Client: The target is pyrimidine/purine nucleoside phosphorylase from Aliivibrio fischeri.

Target sequence: MLTVNSYFEDKVKSIGFEQNSNAISVGVMLPGNYTFGTAAAEKMSVITGALTIKRSTDADWVTFSSGEDFSVEGNSSFEVKVEIETAYLCEYL

Starting binder: SLPARLAAEMEVLQQQMVTVMQENPSATLKFDGVLLDIVAAQVALAEDSSDFDAHLRRFEEIAETFAEMVRELRRRQ

The two are predicted to dock like this:
Amino acid sequence: MLTVNSYFEDKVKSIGFEQNSNAISVGVMLPGNYTFGTAAAEKMSVITGALTIKRSTDADWVTFSSGEDFSVEGNSSFEVKVEIETAYLCEYL
Amino acid sequence: SLPARLAAEMEVLQQQMVTVMQENPSATLKFDGVLLDIVAAQVALAEDSSDFDAHLRRFEEIAETFAEMVRELRRRQ
């Protein structure tokens, strides 16, 4: 079953699914600034574009580009700055 | 203050969402939206606490949506 989500007045959209009992989502973020909260720990992979993020444990903003990934702790939050349309993969751990 | 009390209530709700999602991994994708909604509401209140009634209405909407989602989750169990 596919789970379609839209966030931030349609500026972020995702399609979620399960693969071998693992929750995964693929999405697109339009340019903007966002704050995301987590329940499970997550691994975020940038497919195309770039995400500039700041996690609660980060001292400063870090930019991840196509082919790079980063992790976010469960029960946490991170801020995201998006300058160009960016596609991503999120794996819930 | 009223805004501070509402912020505390929002934190309680946000933590309830995290708890439900962590205890029910199969529901993670369905609950992700309402988790983002409460986080957005927390940020909005922190950035501008004026128009308290609007913030309260938004909180109540999110809380009701979450409550409906929990009832559906329990029905499947």
């Amino acid at each position: 079953m596919l789970t379609v989500n839209s966030y931030f007045e349609d500026k972020v959209k995702s399609i979620g699914f399960e693969q071998n009992s693992n929750a995964i989502s693929v999405g697109v973020m339009l340019p903007g600034n966002y704050t995301f909260g987590t329940a499970a720990a997550e691994k975020m992979s940038v497919i195309t574009g770039a995400l500039t993020i700041k996690r609660s444990t980060d001292a400063d903003w870090v930019t991840f580009s196509s082919g790079e990934d980063f992790s976010v702790e469960g029960n946490s939050s991170f801020e995201v700055k998006v300058e160009i349309e960016t596609a991503y993969l999120c794996e819930y751990l | 203050s009223l805004p501070a009390r509402l912020a505390a209530e929002m934190e309680v709700l946000q933590q309830q969402m995290v708890t439900v999602m962590q205890e029910n991994p199969s529901a993670t994708l369905k609950f992700d939206g309402v988790l983002l909604d409460i986080v957005a509401a927390q940020v909005a209140l922190a950035e501008d606490s004026s128009d308290f009634d609007a913030h309260l209405r938004r909180f109540e909407e999110i809380a009701e949506t979450f409550a409906e989602m929990v009832r559906e989750l329990r029905r499947r169990q």

Consultant: All structures and binding outcomes here are computed predictions, not measurements.

Client: As a first step, does the binder mutation Q15D weaken or strengthen its grip?

Consultant: It greatly weakens the predicted grip. Gln15, in the binder's first helix, hydrogen-bonds to target Asn75, whereas aspartate makes no steady contact, perhaps because it is too short. The backbone hydrogen bond from binder Leu29 to target Asn5 also disappears. Gln15 stays.

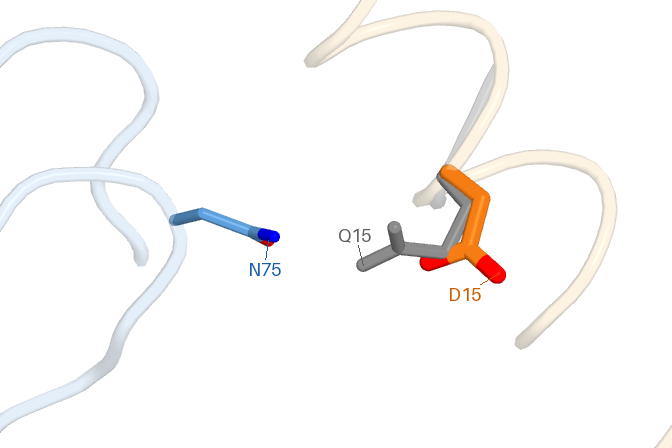
Q15D beside target Asn75, with the old side chain gray, the new one orange and target residues blue. Here and below, any dashes link polar atoms that lie close in one sampled model; some don't hold up in repeat predictions, and the text doesn't count them.

Client: Were the binder to carry L29F, how would it fare?

Consultant: Likely far worse than the start. Leu29, in the second helix, rests against target Thr3, Gly16, Phe17, Ala23 and Tyr92. Phenylalanine loses the Tyr92 contact and the backbone hydrogen bond to target Asn5, suggesting that the ring is too bulky to sit the same way. Leu29 stays.

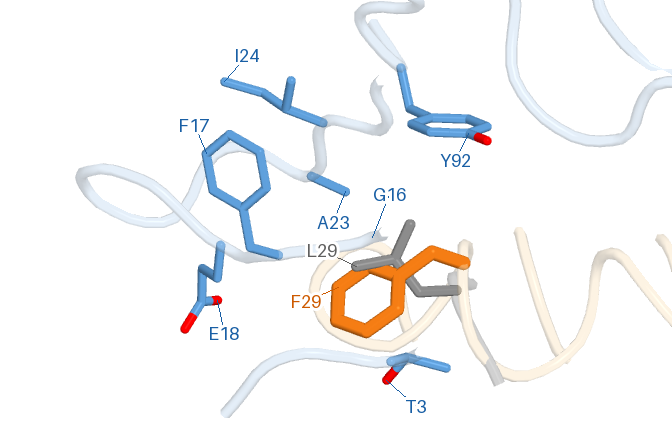
L29F among target Thr3, Gly16, Phe17, Ala23 and Tyr92.

Client: Is the D32M variant going to bind worse?

Consultant: Yes, far worse by prediction, so it is set aside. Asp32, in the second helix, hydrogen-bonds to target Tyr92 but lies near the like charge of target Glu42. Methionine removes that charge, yet the variant cannot be placed reliably. Polar bonding here may be worth more than relief from repulsion.

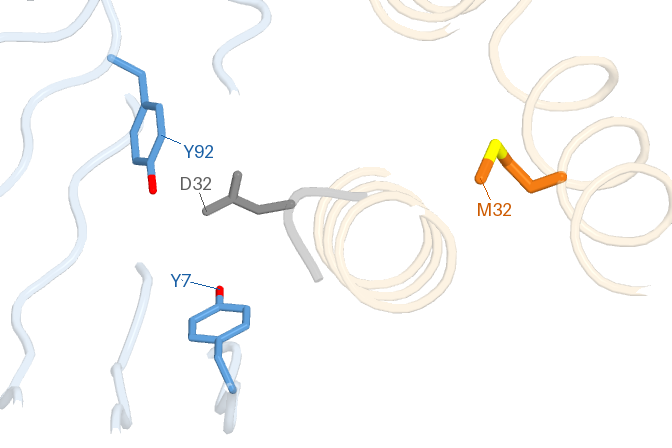
D32M laid onto the earlier design's pose, near target Tyr7 and Tyr92.

Client: In short, what is the expected effect of S26N?

Consultant: It is expected to diminish binding sharply. Ser26, early in the second helix, only grazes target Glu18, and with asparagine the binding arrangement becomes uncertain. So faint a contact does not explain so large a loss. Ser26 stays.

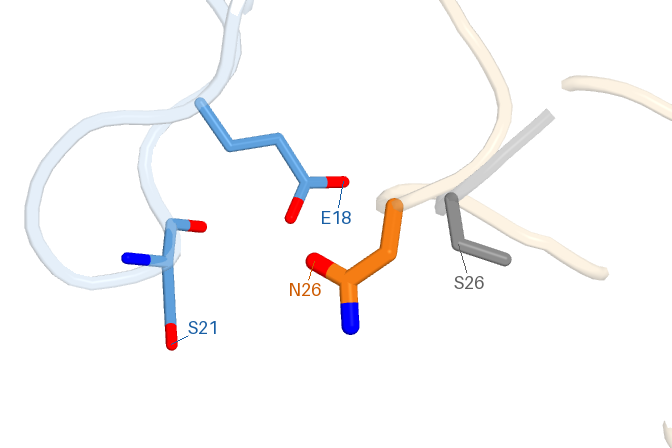
S26N near target Glu18 and Ser21.

Client: Would you keep G33P or drop it?

Consultant: Keep it; predicted binding improves, making this the best design so far. Gly33, in the second helix, hardly reaches target Tyr7, while proline packs against both Asn5 and Tyr7 on the target's strand surface. Proline often disrupts helices, but here its ring probably fills space that glycine leaves empty.

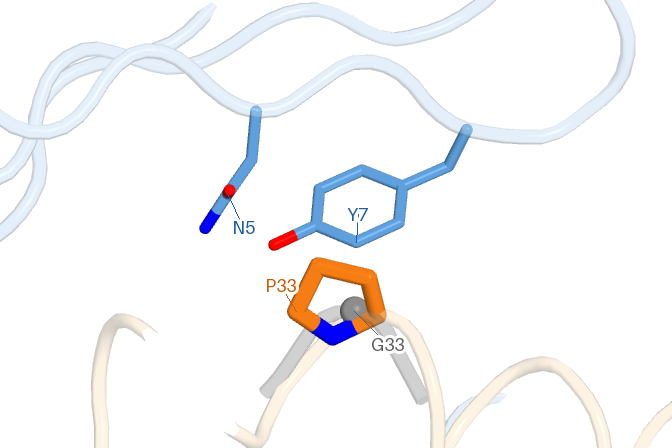
G33P beside target Asn5 and Tyr7.

Client: With Pro33 in the binder, does D32V weaken or strengthen the grip?

Consultant: It weakens the modelled grip severely, so Asp32 stays. Valine's side chain cannot replace the hydrogen bond to target Tyr92, and no dependable placement emerges. As with methionine, a simple greasy side chain seems a poor substitute.

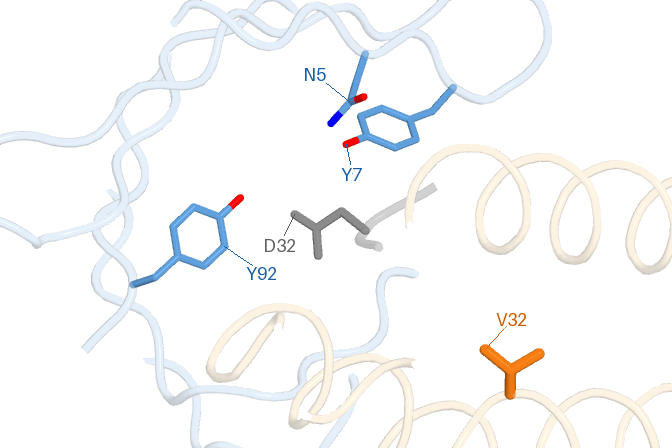
D32V laid onto the earlier design's pose, near target Asn5, Tyr7 and Tyr92.

Client: How would L35H fare against the best design so far?

Consultant: Likely far worse. Leu35, in the second helix, lies against target Gly37 and Thr38. Glycine has no side chain, so it leaves a stretch of strand that leucine can plausibly cover. Histidine is flatter and more polar, but its placement is too uncertain to show what goes amiss. Leu35 stays.

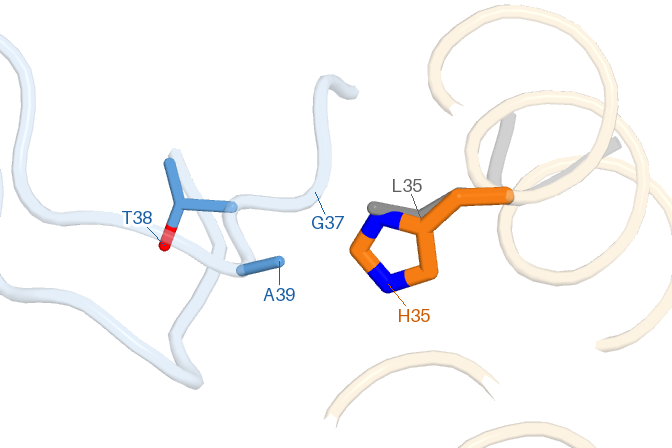
L35H beside target Gly37, Thr38 and Ala39.

Client: Is Q14R going to bind worse?

Consultant: No, it is predicted to bind better, and it joins G33P in the best design so far. Gln14, in the first helix, just brushes target Asn75, whereas arginine hydrogen-bonds to it. The longer reach may help, though that does not establish the bond as the cause.

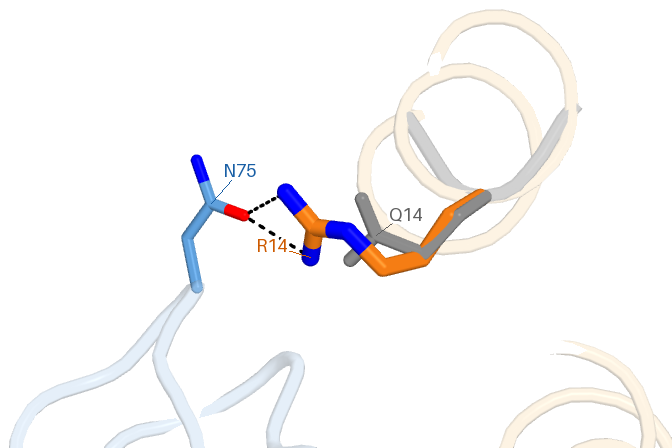
Q14R beside target Asn75.

Client: What effect should I expect from L35I?

Consultant: Expect much weaker binding. Isoleucine touches Ala39, in a target loop, in place of Gly37 and Thr38 on the strand. It is about as hydrophobic as leucine but branches nearer the backbone, so shape appears to matter. New packing between binder Asp32 and target Tyr92 does not compensate, and Leu35 stays.

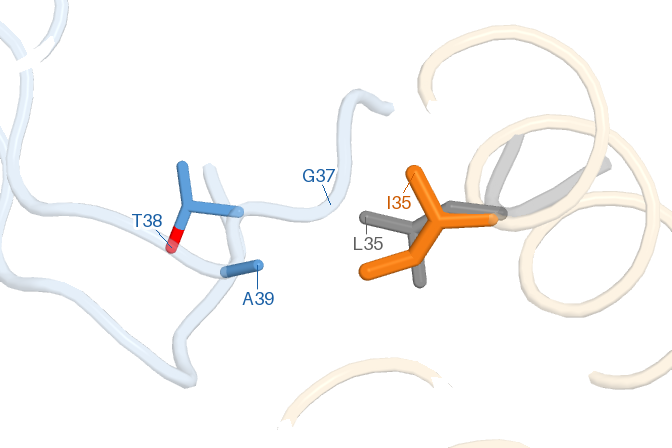
L35I beside target Gly37, Thr38 and Ala39.

Client: Would you keep or drop P33Q?

Consultant: Either way; predicted binding hardly shifts, so Pro33 carries forward. Glutamine preserves the packing against target Asn5 and Tyr7 and adds a hydrogen bond to the backbone of target Ser6. Covering this patch seems to be what counts, with no evident reward for the extra bond.

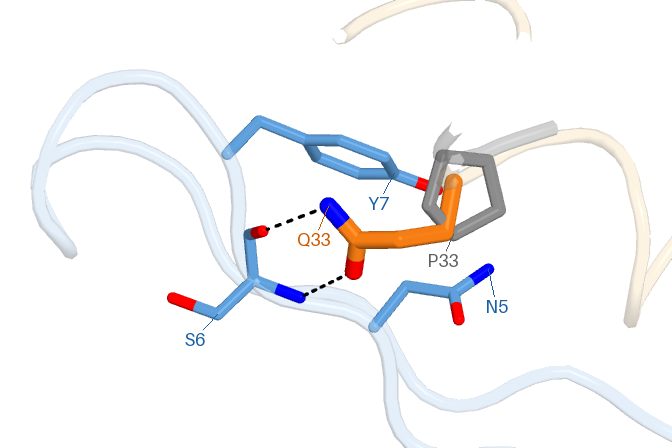
P33Q beside target Asn5, Ser6 and Tyr7.

Client: Does L35M loosen or tighten the grip?

Consultant: It loosens the predicted grip. Methionine still meets target Gly37 but loses target Thr38. Its flexible, unbranched chain probably covers the site less snugly than leucine, which stays.

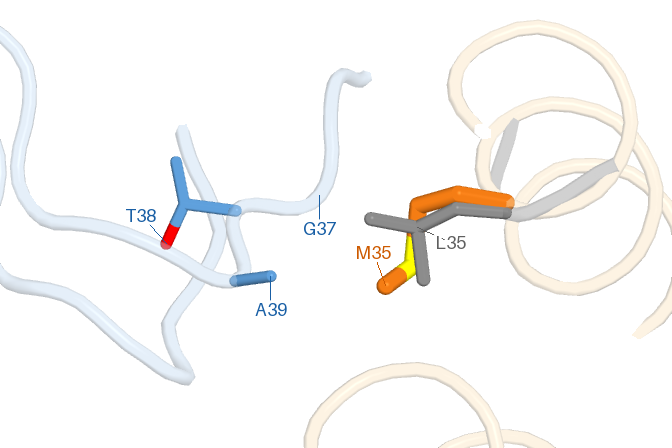
L35M beside target Gly37, Thr38 and Ala39.

Client: Were the binder to carry L36Q, how would it compare?

Consultant: Likely far better, and this step gives the new best design so far. Leu36, in the second helix, contacts target Tyr7, Phe8 and Phe36. Glutamine retains Tyr7 and Phe36 and adds a hydrogen bond to the backbone of target Gly37. Its amide plausibly satisfies an exposed backbone group while the side chain still lies against the aromatic residues. The gain comes although binder Asp32 loses its bond to target Tyr92, and binder Leu35 its packing against target Gly37.

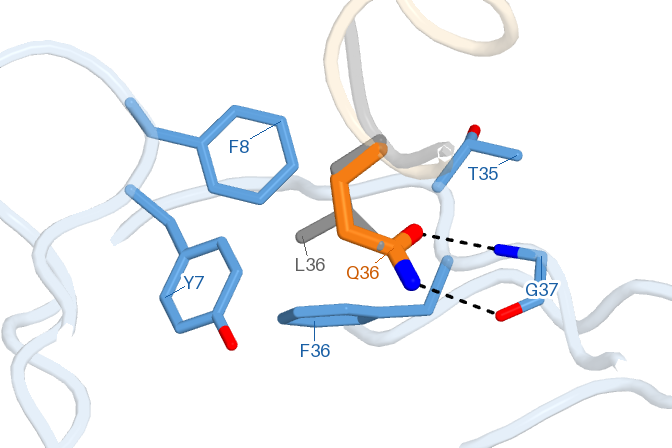
L36Q among target Tyr7, Phe8, Thr35, Phe36 and Gly37.

Client: On that design, is R14E going to bind worse?

Consultant: No, about equally in the prediction. Glutamate gives up the hydrogen bond to target Asn75 and finds no lasting partner. Neither that bond nor a positive charge seems necessary in this design, so the contacts do not fully explain arginine's earlier gain. Arg14 stays.

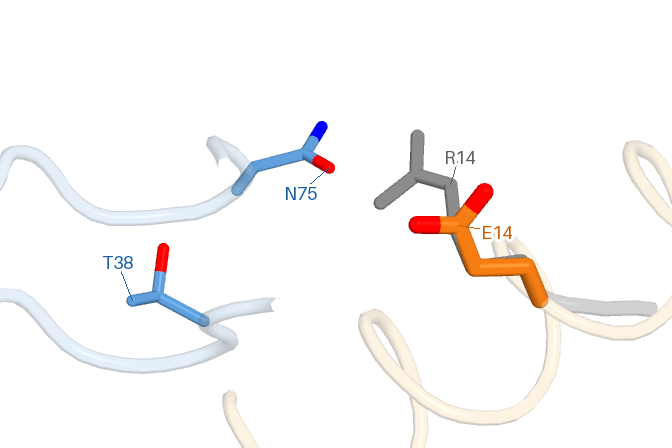
R14E near target Thr38 and Asn75.

Client: Briefly, what is the expected effect of L29N?

Consultant: Essentially none is expected, and Leu29 stays. Asparagine keeps the contacts with target Thr3 and Gly16 and the backbone bond to Asn5. It trades packing against target Phe17, Ala23 and Tyr92 for hydrogen bonds to the backbones of Phe17 and Ile24, while binder Thr28 picks up target Ala23. Polar bonds apparently make up for lost packing.

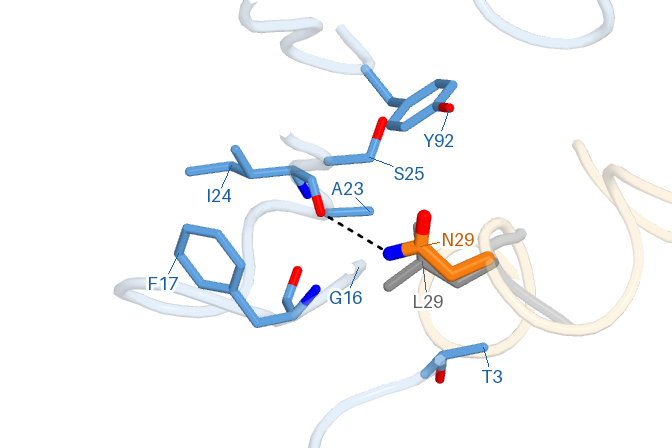
L29N among target Thr3, Gly16, Phe17, Ala23, Ile24 and Tyr92.

Client: Should I keep L35D or drop it?

Consultant: Drop it; computed binding suffers badly. Leucine sits against target Thr38, whereas aspartate only skims Gly37, Thr38 and Ala39. A short, charged group probably covers little and is costly to pull from water. Binder Arg14 also switches its hydrogen bonding from target Asn75 to the backbones of target Thr38 and Ser76, without rescuing the variant.

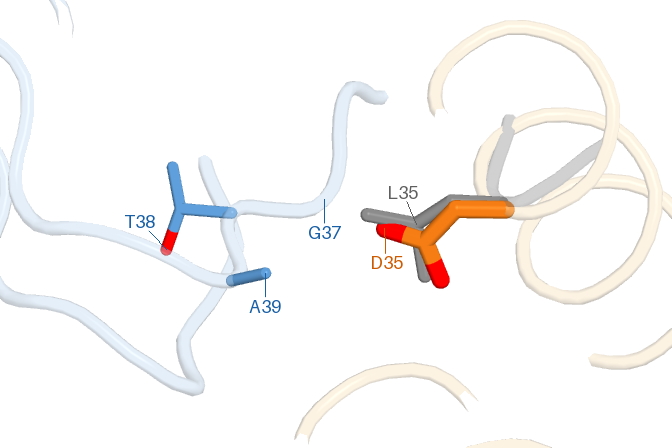
L35D beside target Gly37, Thr38 and Ala39.

Client: Does T28Q weaken or strengthen the grip?

Consultant: Neither; the modelled grip is essentially unchanged. Thr28, in the second helix, leans on target Tyr92. Glutamine does too and also reaches target Ala23, which seems to add little. Thr28 stays.

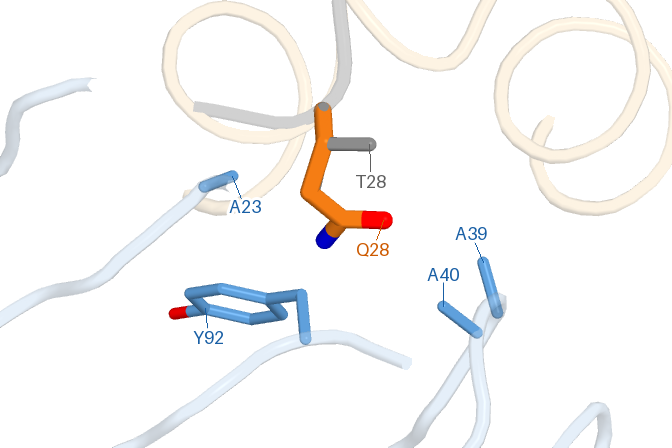
T28Q near target Ala23, Ala39, Ala40 and Tyr92.

Client: How would a binder with D32W fare?

Consultant: Likely worse than the best design so far. There, Asp32 packs against and hydrogen-bonds to target Tyr7. Tryptophan spreads over target Tyr7, Glu42 and Tyr92 but lacks that bond. Binder Leu29 also loses target Thr3 and its backbone bond to Asn5, and binder Pro33 loses Asn5 too. The large ring may gain its contacts at its neighbours' expense, and Asp32 stays.

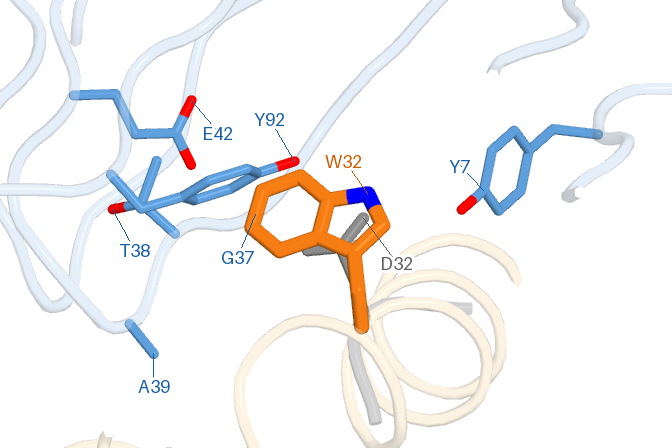
D32W among target Tyr7, Gly37, Thr38, Ala39, Glu42 and Tyr92.

Client: Is L35Y going to bind worse?

Consultant: Yes, it is predicted to, so Leu35 stays. Tyrosine contacts target Gly37 as well as Thr38 and hydrogen-bonds to the Thr38 backbone. However, binder Gln15 loses its bond to target Asn75, and binder Val39 loses target Thr35. Accommodating the ring may disturb both helices.

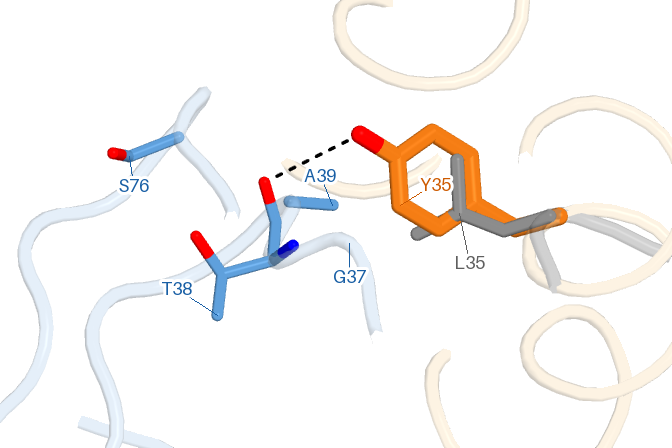
L35Y near target Gly37, Thr38, Ala39 and Ser76.

Client: For my report, what is the expected effect of Q36Y?

Consultant: It is expected to diminish binding, so Gln36 stays. Tyrosine still lies against target Tyr7 and Phe36 but loses the hydrogen bond to the Gly37 backbone. Binder Asp32 shifts its bond from target Tyr7 back to Tyr92, and binder Leu35 regains target Gly37. This resembles the arrangement with leucine at 36, supporting the idea that glutamine's backbone bond matters.

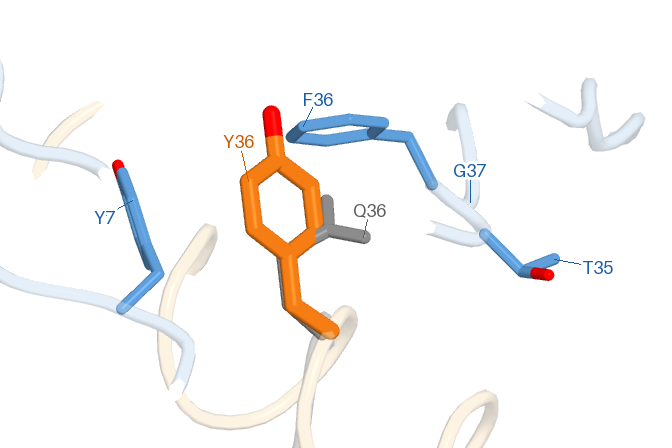
Q36Y among target Tyr7, Thr35, Phe36 and Gly37.

Client: Which design ranks best overall?

Consultant: The one carrying the mutations Q14R, G33P and L36Q. It is predicted to bind far better than the start, and its interface is modelled with confidence.

Its sequence: SLPARLAAEMEVLRQQMVTVMQENPSATLKFDPVLQDIVAAQVALAEDSSDFDAHLRRFEEIAETFAEMVRELRRRQ

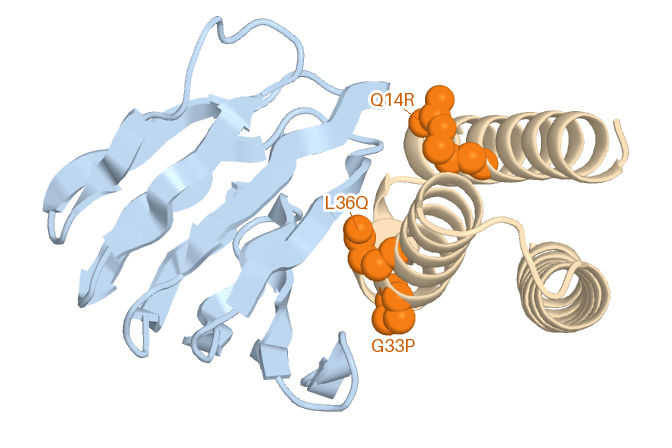
The whole final complex, with the target pale blue, the binder pale orange and the side chains changed by Q14R, G33P and L36Q as orange spheres.

Client: What does this target want from a binder?

Consultant: The predictions favor a second helix that fits closely against the target's strands, with well-placed polar groups. The largest gain comes from glutamine at binder position 36, which touches target Tyr7 and Phe36 while bonding to the Gly37 backbone. Position 35 favors leucine against target Thr38 over every alternative tried. Position 32 favors aspartate, bonded to a target tyrosine, despite nearby Glu42. At 33, proline or glutamine covers target Asn5 and Tyr7. At 29, leucine or the similarly sized asparagine preserves the backbone bond to target Asn5.

On the first helix, they favor Gln15 reaching target Asn75. Arginine beats glutamine at 14, though glutamate later does about as well. Binder Val18, Met21 and Gln22 meet target Ala39, and second-helix Val39 and Val43 meet target Thr35, but no step tests them.

The predictions argue against aromatic rings at binder positions 29, 32, 35 and 36, methionine or valine at 32, aspartate at 15 or 35, and asparagine at 26. They favor judging each mutation by the whole interface, since a side chain can gain contacts while others lose theirs.